# Designing a minibinder against an HPF/RaiA family protein

The target was a ribosome-associated protein of the HPF/RaiA family from Thermomonosporaceae. Its binding site was the face of a β-sheet, flanked by a loop and a helix and edged with arginines.

Target sequence: MPGTVPEQFDIQVTATTDVAQDDVRRAHEIVTRVLAHAPRPVLHVSVTLSVHHDPAVPRPNLVSLRVDLNGVPVNAHAAAASMQEAIGLAGTRLRARMESSVQRRDTFRKTPRHAGTTGKGDRR

Starting binder, 92 residues: GEITIPMSPSRIQYFLQGAHIVLGDELAEVEAGDEAAEEEAREEIVEFLEDQDDENMQEIRALLRSGRVTVRDLVRALRESPDEDELTIPLN

The predicted pose of the binder on its target:
Amino acid sequence: MPGTVPEQFDIQVTATTDVAQDDVRRAHEIVTRVLAHAPRPVLHVSVTLSVHHDPAVPRPNLVSLRVDLNGVPVNAHAAAASMQEAIGLAGTRLRARMESSVQRRDTFRKTPRHAGTTGKGDRR
Amino acid sequence: GEITIPMSPSRIQYFLQGAHIVLGDELAEVEAGDEAAEEEAREEIVEFLEDQDDENMQEIRALLRSGRVTVRDLVRALRESPDEDELTIPLN
């Protein structure tokens, strides 16, 4: 069948000291799963997991996913009351934005020509 | 014009930290006035604010969505806030 082994993405994870190892592993797993369906090469992924320590902040867990999809940024963020919830929501948002990116690219190819470019024609 | 929004120094710091994390390297382009970076950052900051259960942050979210406040001006205001319990942001 396929002669290739799926490659690990170049994932940079930054986490504050209060973030559990299980949450780092979960974030890595969710990002990997979402990006397995990426329509273009994934050049870099930055995952940031942060816990804010002000007790007046009701949703102190922040997850930021910043993806370089062959030069096009596809990013998603979420804040929540638990890190598990923030990770899940960020992953859901990343998936939705990736799907939207695919649809925009397909529609672009089928629209009437706009003099060949809108500032991006030669960079494809 | 300007708008003044009640916000404690600790909430201003939280907001600024969130903006740094959410925008990452894009923040420098926003501060330099890059229009494409501003538009992308607007979507990202609006998303960050969508999760906040704070009426003053929701007011800022609405101002960003309507275009009456830019991310560039917001970040500058957050960074340059006095020690007072308010945030003052230029209006477009």

The structures and binding outcomes below all came from computation, with nothing measured. Each mutant was built on, and compared with, the parent sequence, meaning the best design up to that point.

Initially, binder helix 1 ran from target Asp54 across target Leu62, while helix 2 offered Glu26 to target Arg66. The acidic helix 3 faced target His77, Arg93 and Arg97. Residues not marked as the target's belong to the binder, as do all mutations.

## Asp51 and the edge of the sheet

E40I+D51S gave much lower predicted affinity. Asp51 had rested against target Ala79, hydrogen-bonded to its backbone and formed a salt bridge with target Arg93. Serine, shorter and neutral, kept only the backbone hydrogen bond to target Arg59, and the binder shifted. Glu40 had merely grazed target Asn75, so D51S was the likelier cause.

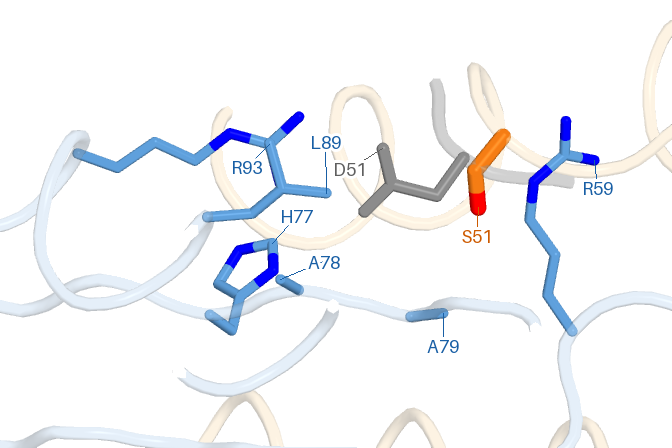
D51S near target Arg59, Ala79 and Arg93, with the old side chain gray, the new one orange and target residues blue. Dashes in these pictures mark polar contacts in a single prediction; a bond that most other predictions lack is treated as absent in the text.

With G24R+E26R+D51E, predicted affinity fell sharply. Glu51 preserved the aspartate's polar contacts, and Arg24 added a hydrogen bond to target Ser46. Arg26, however, replaced a salt bridge to target Arg66 with a nearby positive charge, making repulsion a plausible explanation. Glu47 also lost its hydrogen bond to the backbone of target His77.

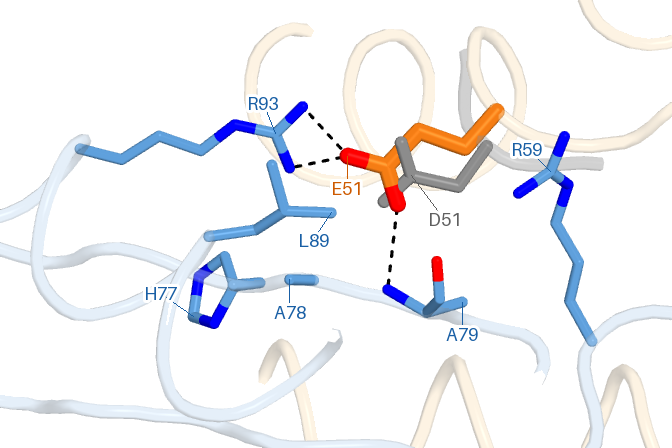
D51E beside target Ala78, Ala79 and Arg93.

Y14Q+Q17Y+D51W was predicted to have far lower affinity, and the binder could not be placed reliably. Tyr14 had lain against target His52 and Val57, and Gln17 had hydrogen-bonded to that histidine. Both were replaced along with the Asp51 carboxylate, so the damage could have come from either helix.

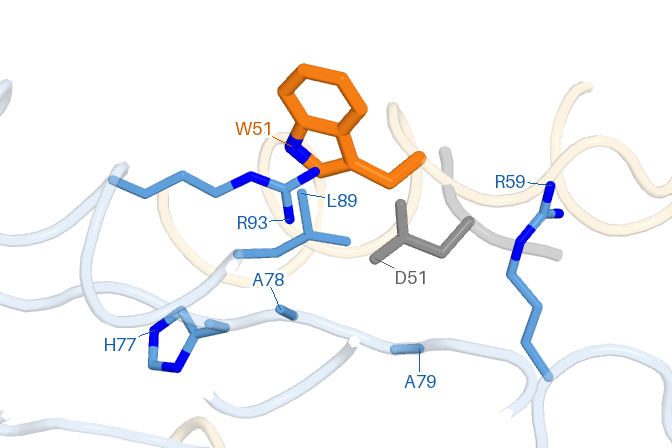
D51W with target Arg59, Ala79 and Arg93.

## Around target His77 and Leu62

Q13R+E44N raised predicted affinity and became the parent sequence. Position 13 made no lasting contact before or after. Asn44 gave up the glutamate's links to target Arg66 and Asn75 but hydrogen-bonded to target His77, while Glu40 picked up target Asn75. A compact neutral amide may have suited this spot, although neither mutation was tested alone.

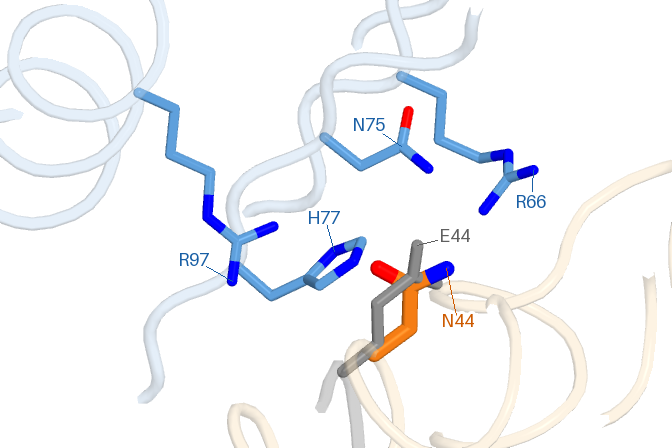
E44N among target Arg66, Asn75, His77 and Arg97.

Predicted affinity was much lower for V22I+A28P+E38D, which had no dependable binding mode. Val22 had sat against target Leu62 and His77, whereas Ala28 and Glu38 had no stable contacts with the target. Proline lacks the backbone NH used in helical hydrogen bonds, so Pro28 may have disturbed helix 2.

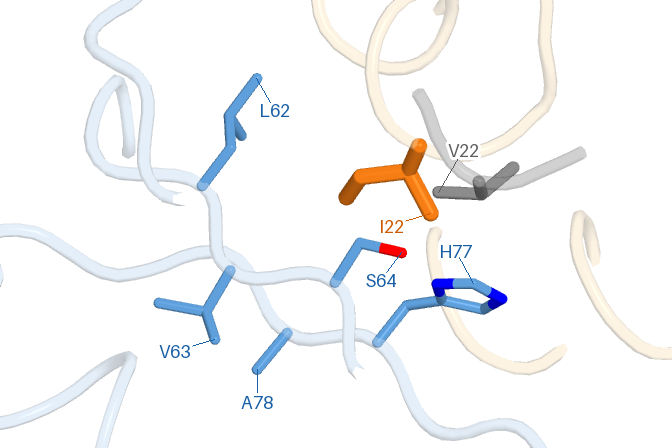
V22I near target Leu62, Ser64 and His77.

G18N+V22I+E38D had higher predicted affinity, and all three mutations were carried forward. Asn18 leaned on target Leu62, which glycine had hardly reached, and Ile22 kept the valine's contacts. Asn44 moved its hydrogen bond from target His77 to target Arg97 and Phe48 reached target Ala79, although Arg11 and Glu40 lost hydrogen bonds. Fuller packing over the sheet probably helped. Since V22I and E38D were tolerated here, Pro28 became the main suspect in the previous mutant.

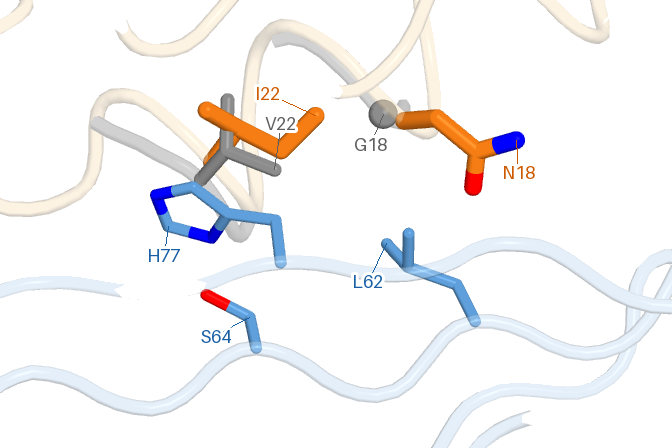
G18N and V22I with target Leu62, Ser64 and His77.

## Helix 1 along the sheet

Y14V+Q17E+I22H lowered predicted affinity greatly and left the binder's position uncertain. Valine removed the aromatic ring beside target His52 and Val57, and glutamate added charge where Gln17 had bonded to target Ser50 and His52. Histidine put a polar ring where isoleucine had covered target Leu62. Any of these could have contributed.

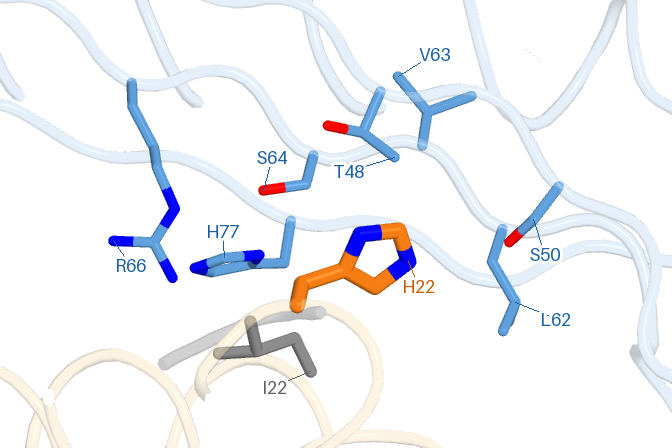
I22H beside target Leu62, Arg66 and His77.

For Q17A+D25P+R65K, predicted affinity went up, making this the new parent sequence. Ala17 lost the hydrogen bonds to target Ser50 and His52, so those were evidently dispensable. Pro25 only brushed target Arg66, and Lys65 had no persistent contact. The contacts did not explain the gain, though proline might have stiffened the loop leading to Glu26.

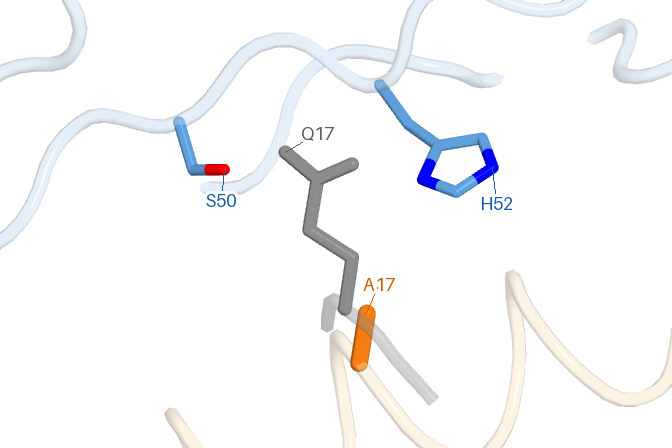
Q17A next to target Ser50 and His52.

S10Q+I22Q+E40V came out far lower in predicted affinity, without a trustworthy placement. Ser10 had hydrogen-bonded to target Asp54, and Ile22 had covered target Leu62 and His77. Like the histidine mutant, this suggested that position 22 preferred a nonpolar side chain, although both carried other mutations.

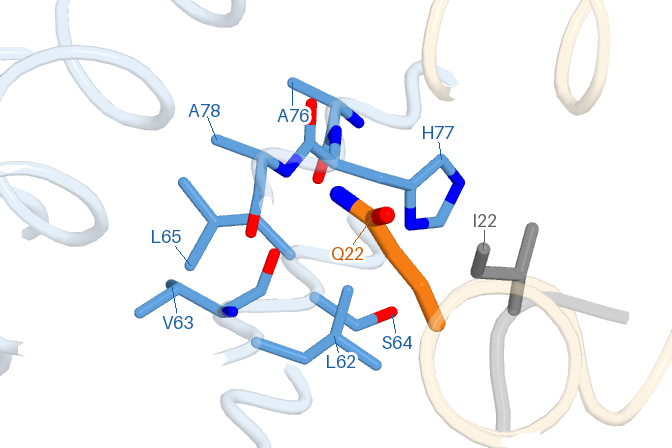
I22Q, laid onto the earlier design's pose, near target Leu62 and His77.

## Helix 3 and target Arg93 and Arg97

N44H+E47D+D51E caused a large drop in predicted affinity. Both acids kept their salt bridges, but the shorter Asp47 lost its packing against target His77 and its hydrogen bond to that residue's backbone. His44 lacked the hydrogen bond to target Arg97, and Phe48 left target Leu62. Conserving charge was apparently insufficient when side-chain reach changed.

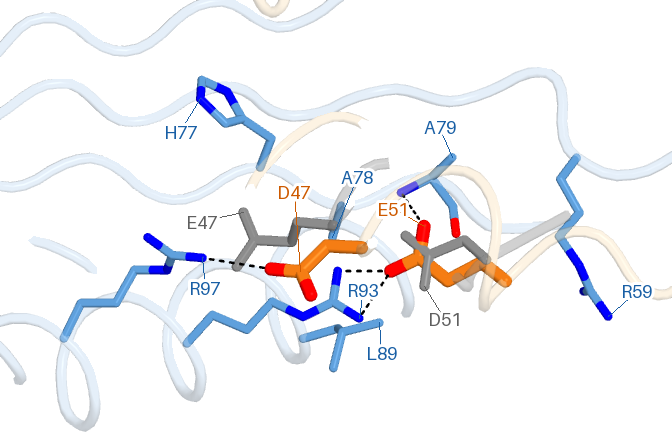
E47D and D51E with target His77, Ala79, Arg93 and Arg97.

The L23S+D34L+F48R mutant had much lower predicted affinity and no well-defined complex. Leu23 and Asp34 had made little or no contact, but Phe48 had spanned target Leu62 and Ala79. Arginine was probably a poor match for that nonpolar patch in an already positive site.

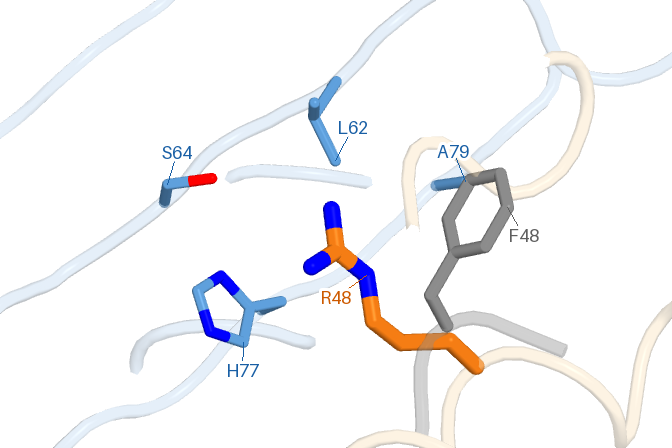
F48R near target Leu62, His77 and Ala79.

After R11L+L23Q+E47A, predicted affinity was far lower and the binding geometry was unresolved. Arg11 and Leu23 had only skimmed the target. Glu47 had bonded to the backbone of target His77, rested against target Arg93 and paired with target Arg97, so trimming it to a methyl group seemed the most damaging change.

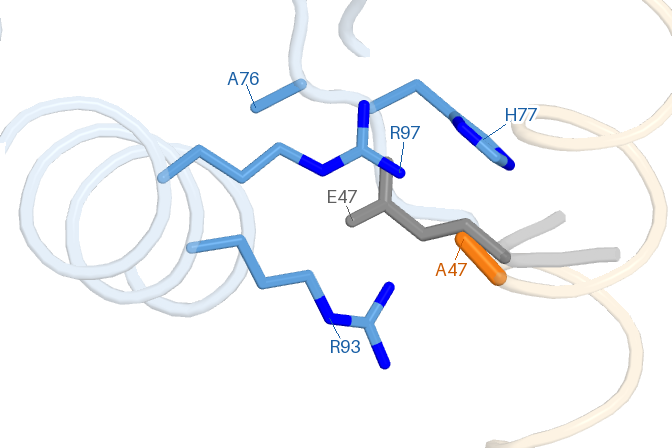
E47A beside target His77, Arg93 and Arg97.

E35T+E47Q+E50W sharply reduced predicted affinity, with no convincing fit to the target. Glu35 had no regular partner there, but Glu47 and Glu50 had formed salt bridges with target Arg97 and Arg93, respectively. Glutamine retains glutamate's size without its charge, and tryptophan retains neither, so lost charge pairing was a reasonable explanation.

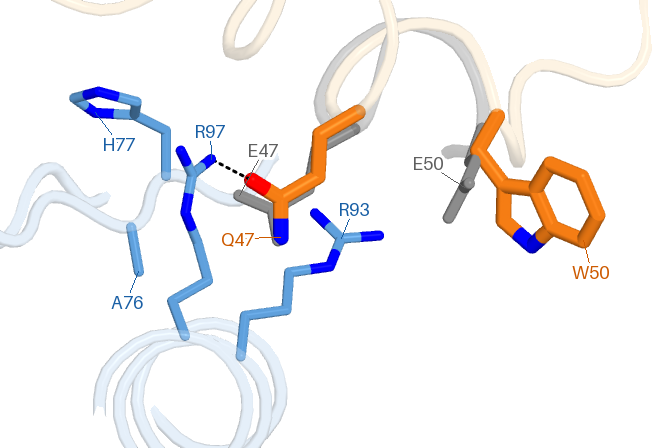
E47Q and E50W with target His77, Arg93 and Arg97.

## The flanking salt bridges and Glu47

P25Y+E26N left predicted affinity much lower and the binder's orientation in doubt. It removed both the loop proline and the acid paired with target Arg66. Together with the earlier Arg26 mutant, this suggested a need for negative charge at position 26, though altered loop shape could also have mattered.

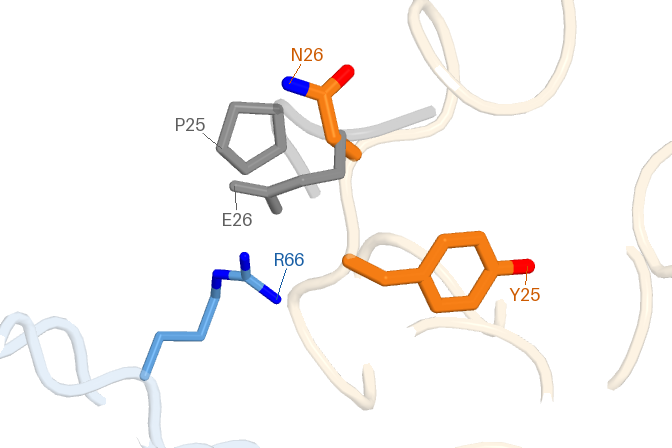
P25Y and E26N, laid onto the earlier design's pose, beside target Arg66.

Predicted affinity dropped steeply with R13Y+A36G+D53T. Thr53 could not keep the aspartate's salt bridge to target Arg59. The binder also moved, separating Ser10 from target Asp54, Ile21 from target Thr48 and Ile22 from target Leu62. Positions 13 and 36 had little direct involvement, but glycine may have loosened helix 3.

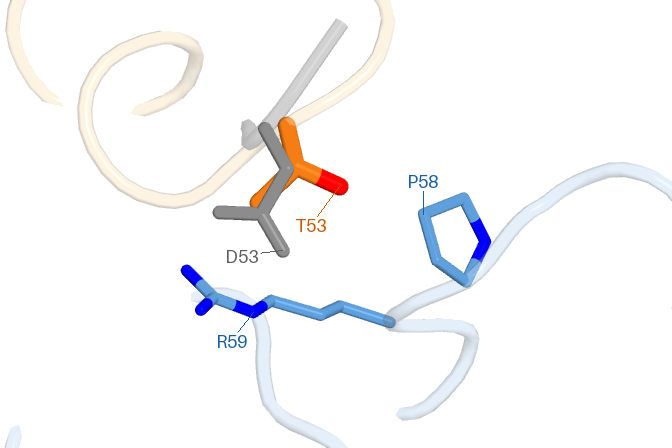
D53T near target Pro58 and Arg59.

E26D+E47T+D53E yielded far lower predicted affinity and no reliable complex. Positions 26 and 53 stayed acidic but changed length, possibly misaligning them with target Arg66 and Arg59. Threonine lacked both the reach and the charge that Glu47 had used at target His77 and Arg97.

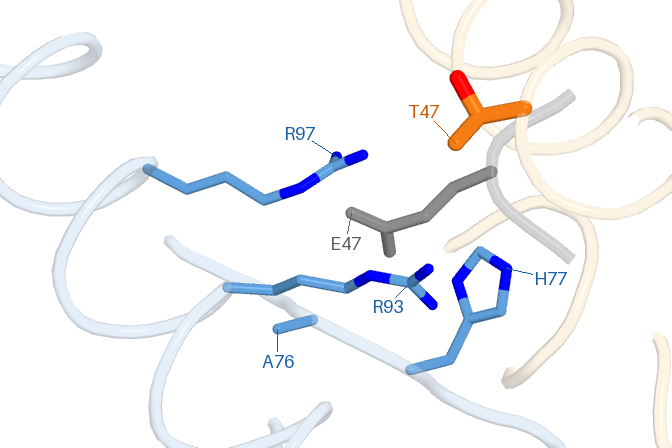
E47T with target His77, Arg93 and Arg97.

For N44E+E47V, predicted affinity was lower. Val47 still touched target His77 but lost the hydrogen bond to its backbone and the salt bridge to target Arg97, while Phe48 lost target Leu62. Glu44 now bonded to target His77 and paired with target Arg97. That partial replacement may explain why the loss was milder than in the other mutants at position 47.

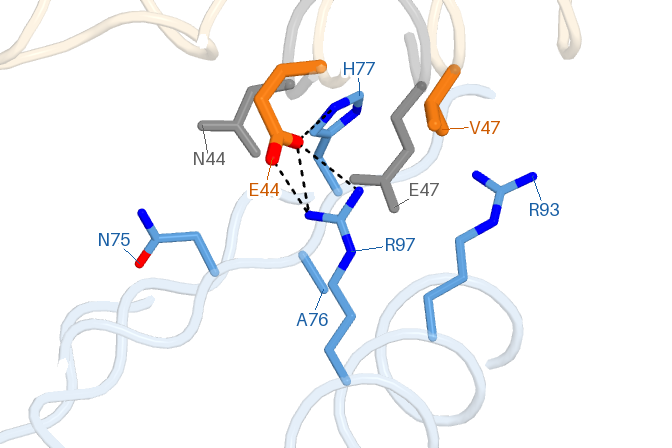
N44E and E47V among target Asn75, His77, Arg93 and Arg97.

## What this target wants from a binder

The best design combined Q13R+E44N, G18N+V22I+E38D and Q17A+D25P+R65K. Its predicted affinity was much higher than the starting binder's, and its interface was modelled with confidence.

Final sequence: GEITIPMSPSRIRYFLANAHIILGPELAEVEAGDEAADEEARENIVEFLEDQDDENMQEIRALLKSGRVTVRDLVRALRESPDEDELTIPLN

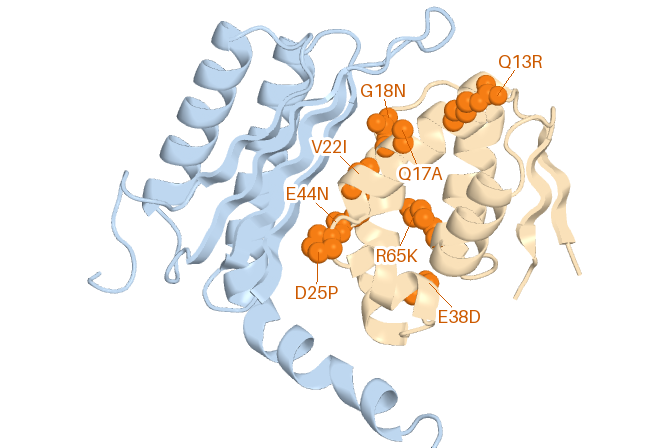
The whole final complex, with the target pale blue, the binder pale orange and side chains that differ from the start as orange spheres.

The predictions favored a largely nonpolar center, with Ile21, Ile22 and Phe48 around target Leu62 and Asn18 filling in beside them. Tyr14 supplied an aromatic ring at target His52 and Val57, Ser10 a small hydrogen-bonding group at target Asp54, and Asn44 a neutral amide at target His77 and Arg97.

Around that center, they favored acids matched to the arginines: Glu26 for target Arg66, Glu47 for target Arg97, Glu50 and Asp51 for target Arg93, and Asp53 for target Arg59. Glu47 and Asp51 also hydrogen-bonded to the target's strand backbone, so their length probably mattered along with their charge.

The predictions disfavored mutants that removed, reversed or resized those acids, put polar or charged residues at 22 or 48, replaced Tyr14, or introduced proline into helix 2. Because every mutant carried several mutations, these single-position preferences remained inferences.